The target was aspartate racemase from Alphaproteobacteria.

Target sequence: MLIRSLDFATIESLQASGRWEDAGDILNREAKALERGGADFIILATNTMHKLADAMMQGVSIPLLHIADATAARIKQQDLRTPGLMATAFTMEQSFYVDRLKAAGLSYILPDAPDRAETHRIIYEELCRDVITADSGTAYRDIAARLVERGADCLILGCTEVGMLLNQELVAVPVFDTTLIHCDAALAMALDD

Starting minibinder sequence: GERHFKPKFGLIYFDDQEFKRFLEALAERLRLLIAEDEGDPNSQIDAAEFKKVLQQLEDIVNQ

Predicted starting complex, target first:
Amino acid sequence: MLIRSLDFATIESLQASGRWEDAGDILNREAKALERGGADFIILATNTMHKLADAMMQGVSIPLLHIADATAARIKQQDLRTPGLMATAFTMEQSFYVDRLKAAGLSYILPDAPDRAETHRIIYEELCRDVITADSGTAYRDIAARLVERGADCLILGCTEVGMLLNQELVAVPVFDTTLIHCDAALAMALDD
Amino acid sequence: GERHFKPKFGLIYFDDQEFKRFLEALAERLRLLIAEDEGDPNSQIDAAEFKKVLQQLEDIVNQ
């Protein structure tokens, strides 16, 4: 296993200052280093940074195991069509994730604007700090229930933190944890026949 | 033929809590695979090679 560790503070600073091309160039340099090192494929171990996936893979011949593609494949294997997406605001509101769901032939449902803001707030203000509250658990179950009422036939848990409050036992539809799916897809792809 | 890890798959990660959770999940999924294999007399997995990758993951997670 080849590993490239990046300083999160550096990438976050570039993004916060609107320097998306510079952040993409750093990721591209790292992806090329993995290819030169003899990697057979690349994993990017975050949902949010997949917005830079196209920039990262510029001039790289080995594939990226994209988290959205792995998730979409698993949903389709169960004959499901319309995931509700709960994630960070960047994942829910920007096109990079949902465009891959559409390209796979899926529909999707996003929470409404208040529910997207609450989903995001709980991730960054509470769950990233290991703060687990009953009120936030109830809020997430209610957001999930509203997605199902609007026609979601399954749920995507689009970051690790959402999985801290929701699981298959708490919702009436199939749940797709993107972290677990990405791990299983990586292990399956790494196996030699 | 026995199943083996490909010699090199590339991982890009950030030094944060989300990466640690990903590696913990990957290590747990690999432990389950090894345990299922060891219980199967018809196994086609090279358990020794899988255990080496698991040890690499555990060393990273526990630092």

All structures and binding effects here were computed rather than measured, and may be mistaken.

## Round 1: F5->M

F5->M was predicted to be harmless but no improvement, so the starting design remained the parent. In a binder loop, F5 had rested against target L187 and A190, whereas methionine found no lasting partner. Nearby binder residues R3, H4 and K6 also lost contacts, which suggested that these loop interactions contributed little.

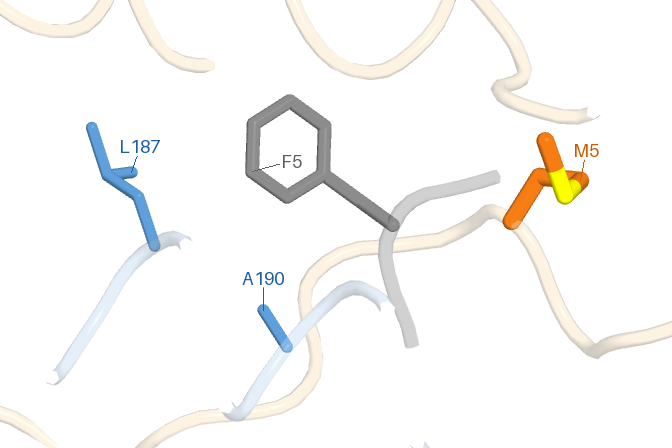
F5->M, with the old side chain in gray, the new one in orange, and target L187 and A190 in blue. In every panel, a dashed line is a polar contact in that particular model; a bond that most other predictions lack is treated as absent in the text.

## Round 2: Y13->F + R29->E + L57->V

Together, Y13->F + R29->E + L57->V were predicted to be neutral, and the parent stayed. On the binder's strand, phenylalanine kept tyrosine's packing and backbone pairing but lacked the hydroxyl to bond with target S5. In the first helix, E29 replaced a salt bridge to target D184 with a like charge, and in the second, the shorter V57 hardly reached target M1.

Binder R21 also lost its salt bridge to target E161, while binder A25 and I60 picked up target C183 and I3, respectively. The losses may have been minor, or offset by this new packing.

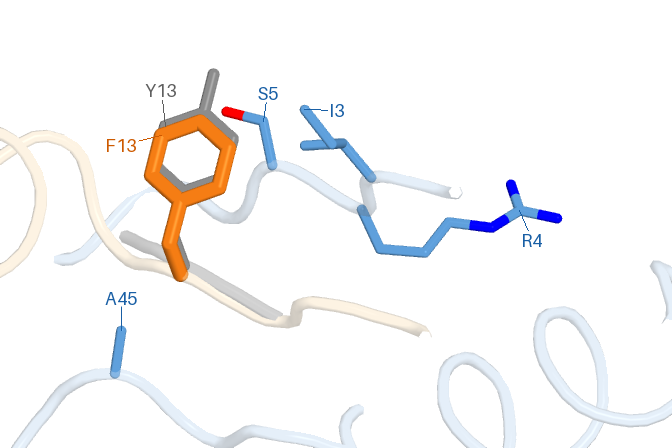
Y13->F beside target I3, R4, S5 and A45.

## Round 3: P7->R

P7->R was predicted to be very helpful, and this design became the parent. The loop proline had only grazed target M1 and D40. Arginine lay against target D40, F41, M189 and A190, hydrogen-bonded to the backbone of M189 and D192, and paired its own backbone with A190.

Proline has no backbone NH and restricts a loop's shape. The large gain could therefore have come from freeing the backbone as well as from adding a side chain able to reach the target.

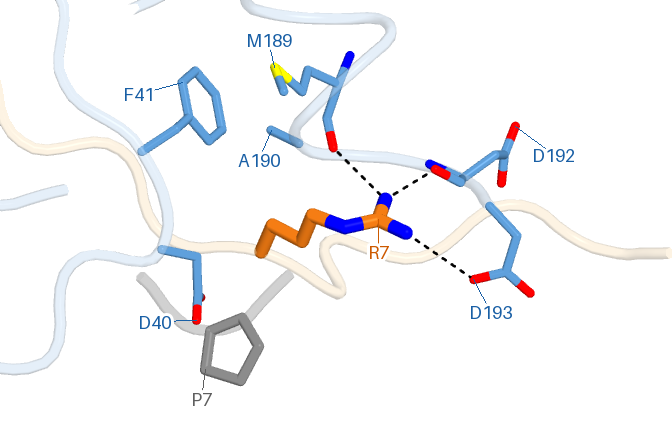
P7->R, with the old binder laid onto the new pose, among target D40, F41, M189, A190 and D192.

## Round 4: I12->V + F22->I + R29->L

The combination I12->V + F22->I + R29->L was predicted to be very harmful and was dropped. On the strand, V12 kept the backbone pairing but lost target E30 and L34, touching target M56 instead. In the first helix, I22 left the ring's site at target I43, H182 and C183 for A45, T160 and T179. Binder L29 still packed but could form no salt bridge to target D184.

Smaller side chains at 12 and 22 plausibly left hydrophobic space unfilled, though no replacement was tested alone. The salt bridge seemed a less likely cause, since round 2 had lost it without net harm.

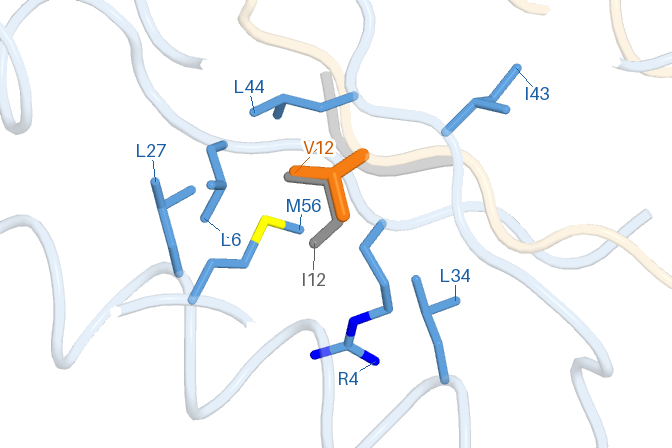
I12->V among target L6, L34, I43, L44 and M56.

## Round 5: F5->L

F5->L was predicted to be harmful, so the parent kept phenylalanine. Leucine held the loop's contacts with target A190 and L191 but lost L187. That did not explain the result, because methionine had given up more in round 1 at no cost, albeit in a different parent.

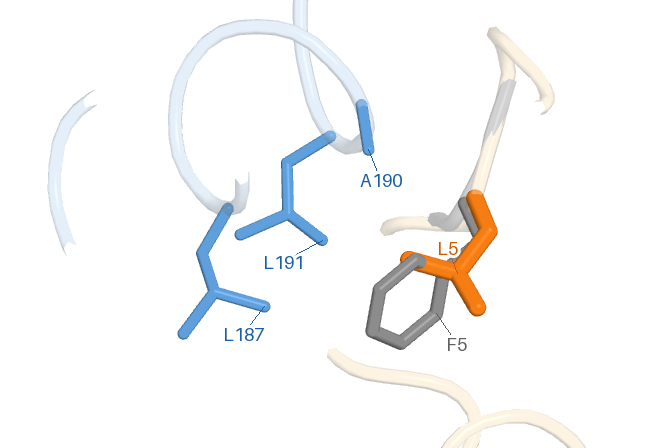
F5->L next to target L187, A190 and L191.

## Round 6: F19->S

Predicted to be helpful, F19->S was carried forward. This first-helix phenylalanine had made no stable contact with the target, whereas serine hydrogen-bonded to the backbone of target A45. Binder D15 also gained a backbone bond to target L6, although some packing was lost, including that of binder F14 on target I11. A small hydroxyl probably suited this stretch of target backbone better than a bulky ring.

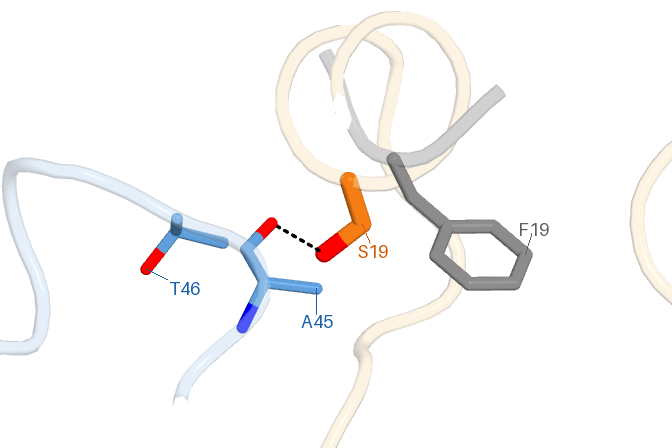
F19->S near target A45 and T46.

## Round 7: R7->H

R7->H was predicted to be harmless, without a gain, and arginine stayed. Histidine preserved the loop's packing on target D40, F41 and A190 and its backbone bond to A190. It gave up target M189 and D192, including a salt bridge that arginine made to D192 in this parent. The advantage over proline therefore seemed to lie in the shared packing and backbone bond more than in charge.

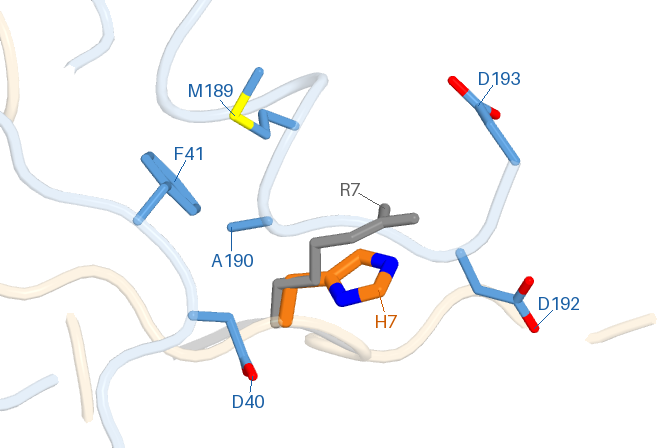
R7->H with target D40, F41, M189, A190 and D192.

## Round 8: E18->H + F50->Y

The pair E18->H + F50->Y was predicted to be harmful and was set aside. In the first helix, E18 had hydrogen-bonded to the backbone of target N47 and T48 and to the T48 side chain. Histidine bonded to target E161 instead, and binder S19 lost its bond to target A45. In the second helix, Y50 leaned on target L191 as phenylalanine had.

A carboxylate is well suited to accepting bonds from backbone NH groups and hydroxyls. Losing E18 was thus the likelier cause, though the replacements were not separated.

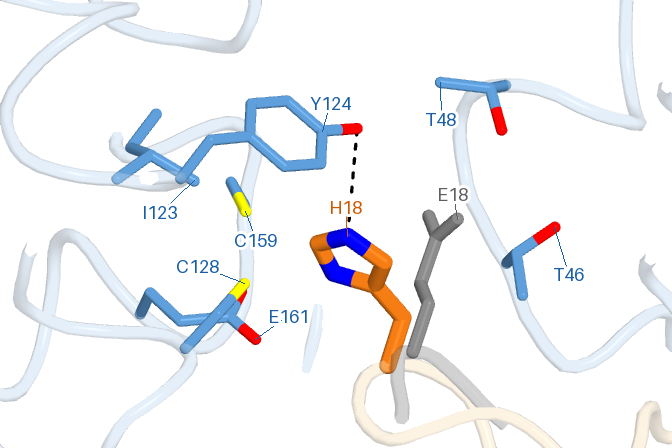
E18->H near target T46, T48 and E161.

## Round 9: F9->M + L26->F

F9->M + L26->F was predicted to be helpful, and both replacements entered the parent. On the strand, M9 retained target M1, F41 and A190 and the backbone bond to L2, while exchanging I43 for A186. In the first helix, F26 covered target C183 and L187, as leucine had.

Both positions faced the same hydrophobic target helix, so a flexible chain at one and a larger ring at the other may have fitted it better. Neither could be credited alone.

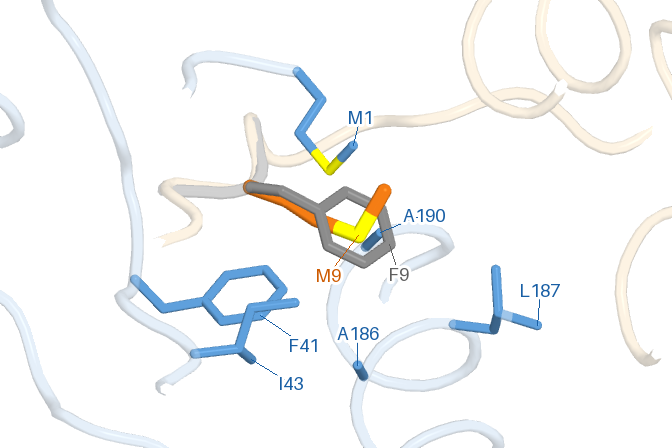
F9->M among target M1, F41, I43, A186 and A190.

## Round 10: L30->T

L30->T was predicted to make little difference and was not kept. Threonine maintained this first-helix position's contact with target L187. Binder F26 gained target I43 and A186, while binder F5 lost packing and R7 lost its salt bridge. Position 30 appeared to tolerate a smaller, more polar side chain.

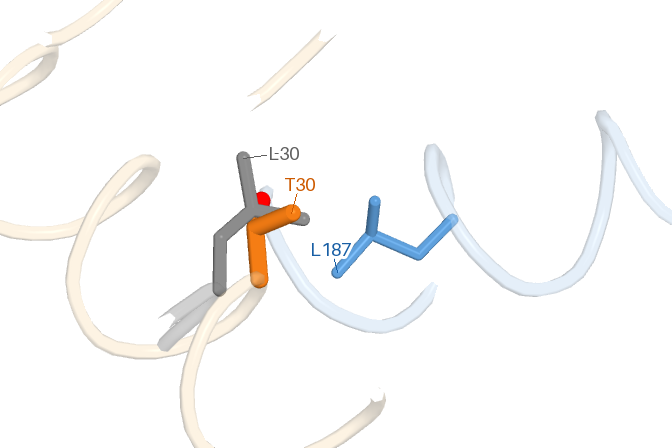
L30->T beside target L187.

## Round 11: F5->M

Tried on the newer parent, F5->M was again predicted to be harmless, and the parent was unchanged. The ring had contacted target L187, A190 and L191, while methionine only brushed the latter two. This supported the view that firm packing at this loop position was dispensable.

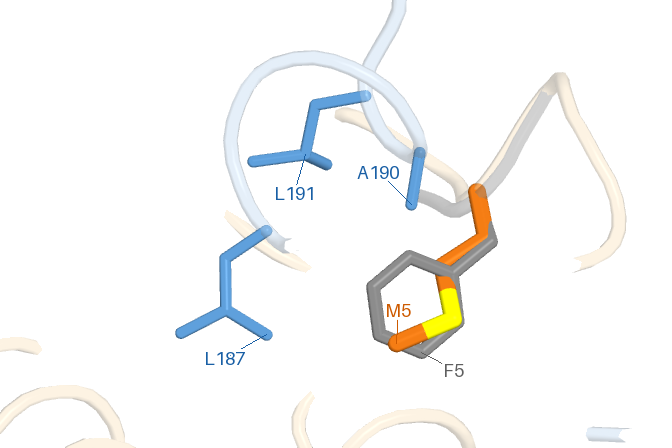
F5->M alongside target L187, A190 and L191.

## Round 12: Q56->M

The prediction for Q56->M was neutral, so glutamine remained. From the binder's second helix, both side chains lay against target M1 and I3, but only glutamine hydrogen-bonded to the M1 backbone. Either that bond mattered little or the more hydrophobic methionine made up for it.

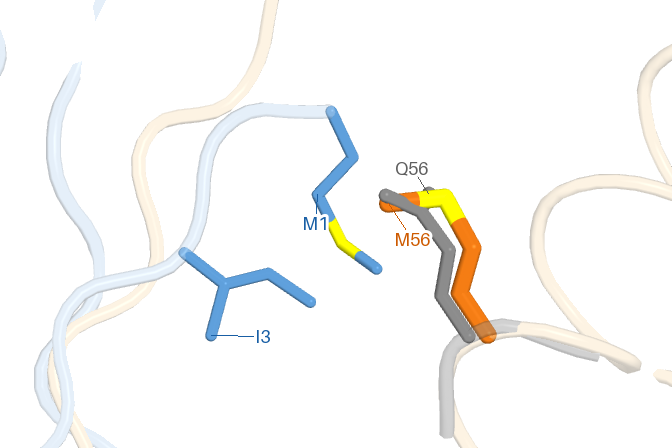
Q56->M next to target M1 and I3.

## Round 13: F5->M + F22->Y + D46->A

As a set, F5->M + F22->Y + D46->A was predicted to be helpful and gave the next parent. Binder Y22 kept the ring's packing on target A45, T179, H182 and C183 and added a hydrogen bond to H182. M5 again loosened the loop's contacts. In the second helix, A46 lightly touched target L191, where aspartate had had no regular partner.

The tyrosine hydroxyl was an attractive explanation, as it added a polar bond without giving up packing. F5->M alone had been neutral, but removing the charge at 46 could also have contributed.

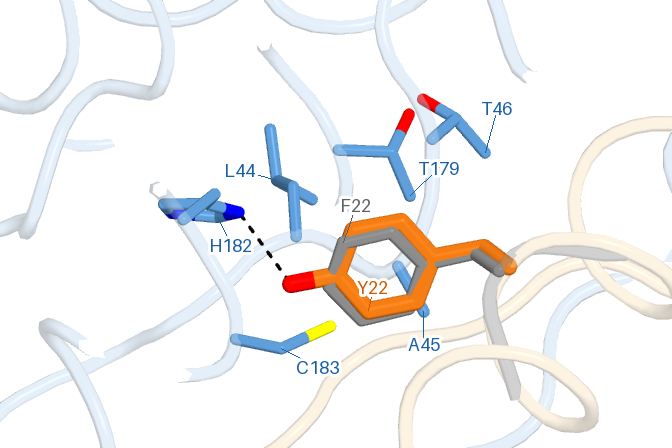
F22->Y among target A45, T179, H182 and C183.

## Round 14: M9->E + R29->L

M9->E + R29->L was predicted to be harmful, and neither replacement was retained. Binder E9 kept the strand's backbone bond but lost target A186 and put a charge among nonpolar M1, F41 and A190. Binder L29 gave up target L180 and the salt bridge to D184.

Moving a carboxylate from water into hydrophobic surroundings is usually costly, which pointed to position 9. However, R29->L had now appeared in two harmful combinations and could not be cleared.

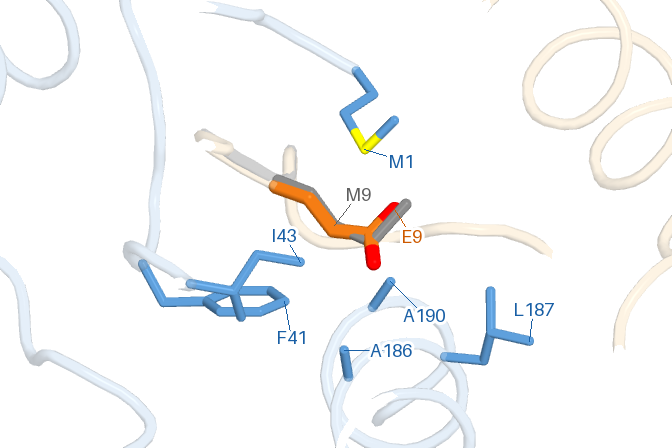
M9->E with target M1, F41, A186 and A190.

## Round 15: M5->T + Y13->L + F26->V

M5->T + Y13->L + F26->V was predicted to be harmful, leaving the parent in place. In the loop, T5 rested on target A190. On the strand, L13 kept its backbone pairing but lost packing on target R4 and the hydrogen bond to S5. In the first helix, V26 reached only target C183, losing I43 and L187.

Because the S5 bond had been lost without net harm in round 2, reduced packing after removal of the rings was the more plausible cause, though the individual effects remained unknown.

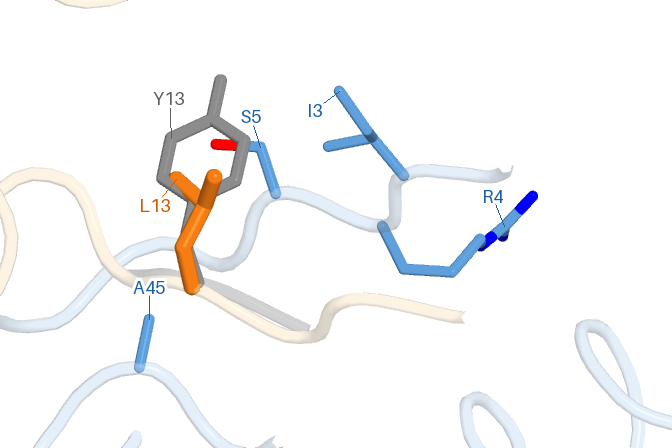
Y13->L beside target I3, R4, S5 and A45.

## The best design

The round 13 design was the best overall and was predicted to be far better than the start. It carried F5->M + P7->R + F9->M + F19->S + F22->Y + L26->F + D46->A, and its interface was modelled with confidence.

Final sequence: GERHMKRKMGLIYFDDQESKRYLEAFAERLRLLIAEDEGDPNSQIAAAEFKKVLQQLEDIVNQ

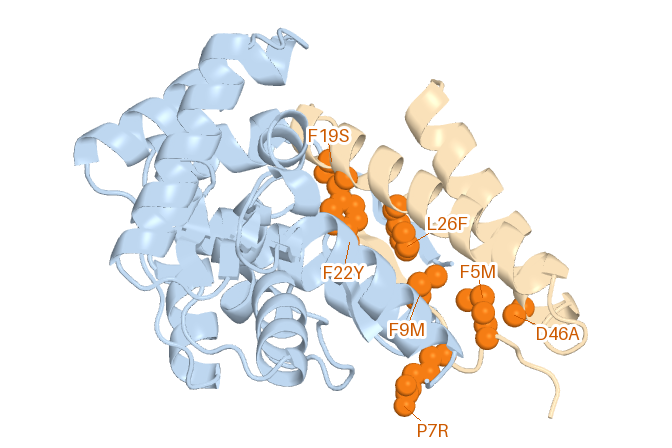
The whole final complex, with the target in pale blue, the binder in pale orange, and side chains that differ from the start as orange spheres.

## What the predictions favored

The predictions favored a binder strand, positions 9 to 14, whose backbone paired with target L2 to L6 on one side and F41 to A45 on the other. Its side chains were largely hydrophobic: methionine at 9, leucine at 11, isoleucine at 12 and rings at 13 and 14. Just before it, position 7 did well with arginine or histidine, both of which packed near target F41 and bonded through the backbone to A190.

The binder's first helix did best with glutamate at 18 and serine at 19, bonding to the target's A45 to T48 loop. Further along, tyrosine at 22 and phenylalanine at 26 covered target H182, C183 and L187. Only the gains at 7 and 19 were isolated by single replacements. Binder positions 30, 56 and 57 tolerated the changes tried, and position 5 accepted methionine but not leucine.

The clearest things to avoid were proline at 7 and phenylalanine at 19. Combined replacements also argued against a negative charge at 9, histidine at 18, leucine at 29, and smaller aliphatic side chains at 12, 13, 22 and 26.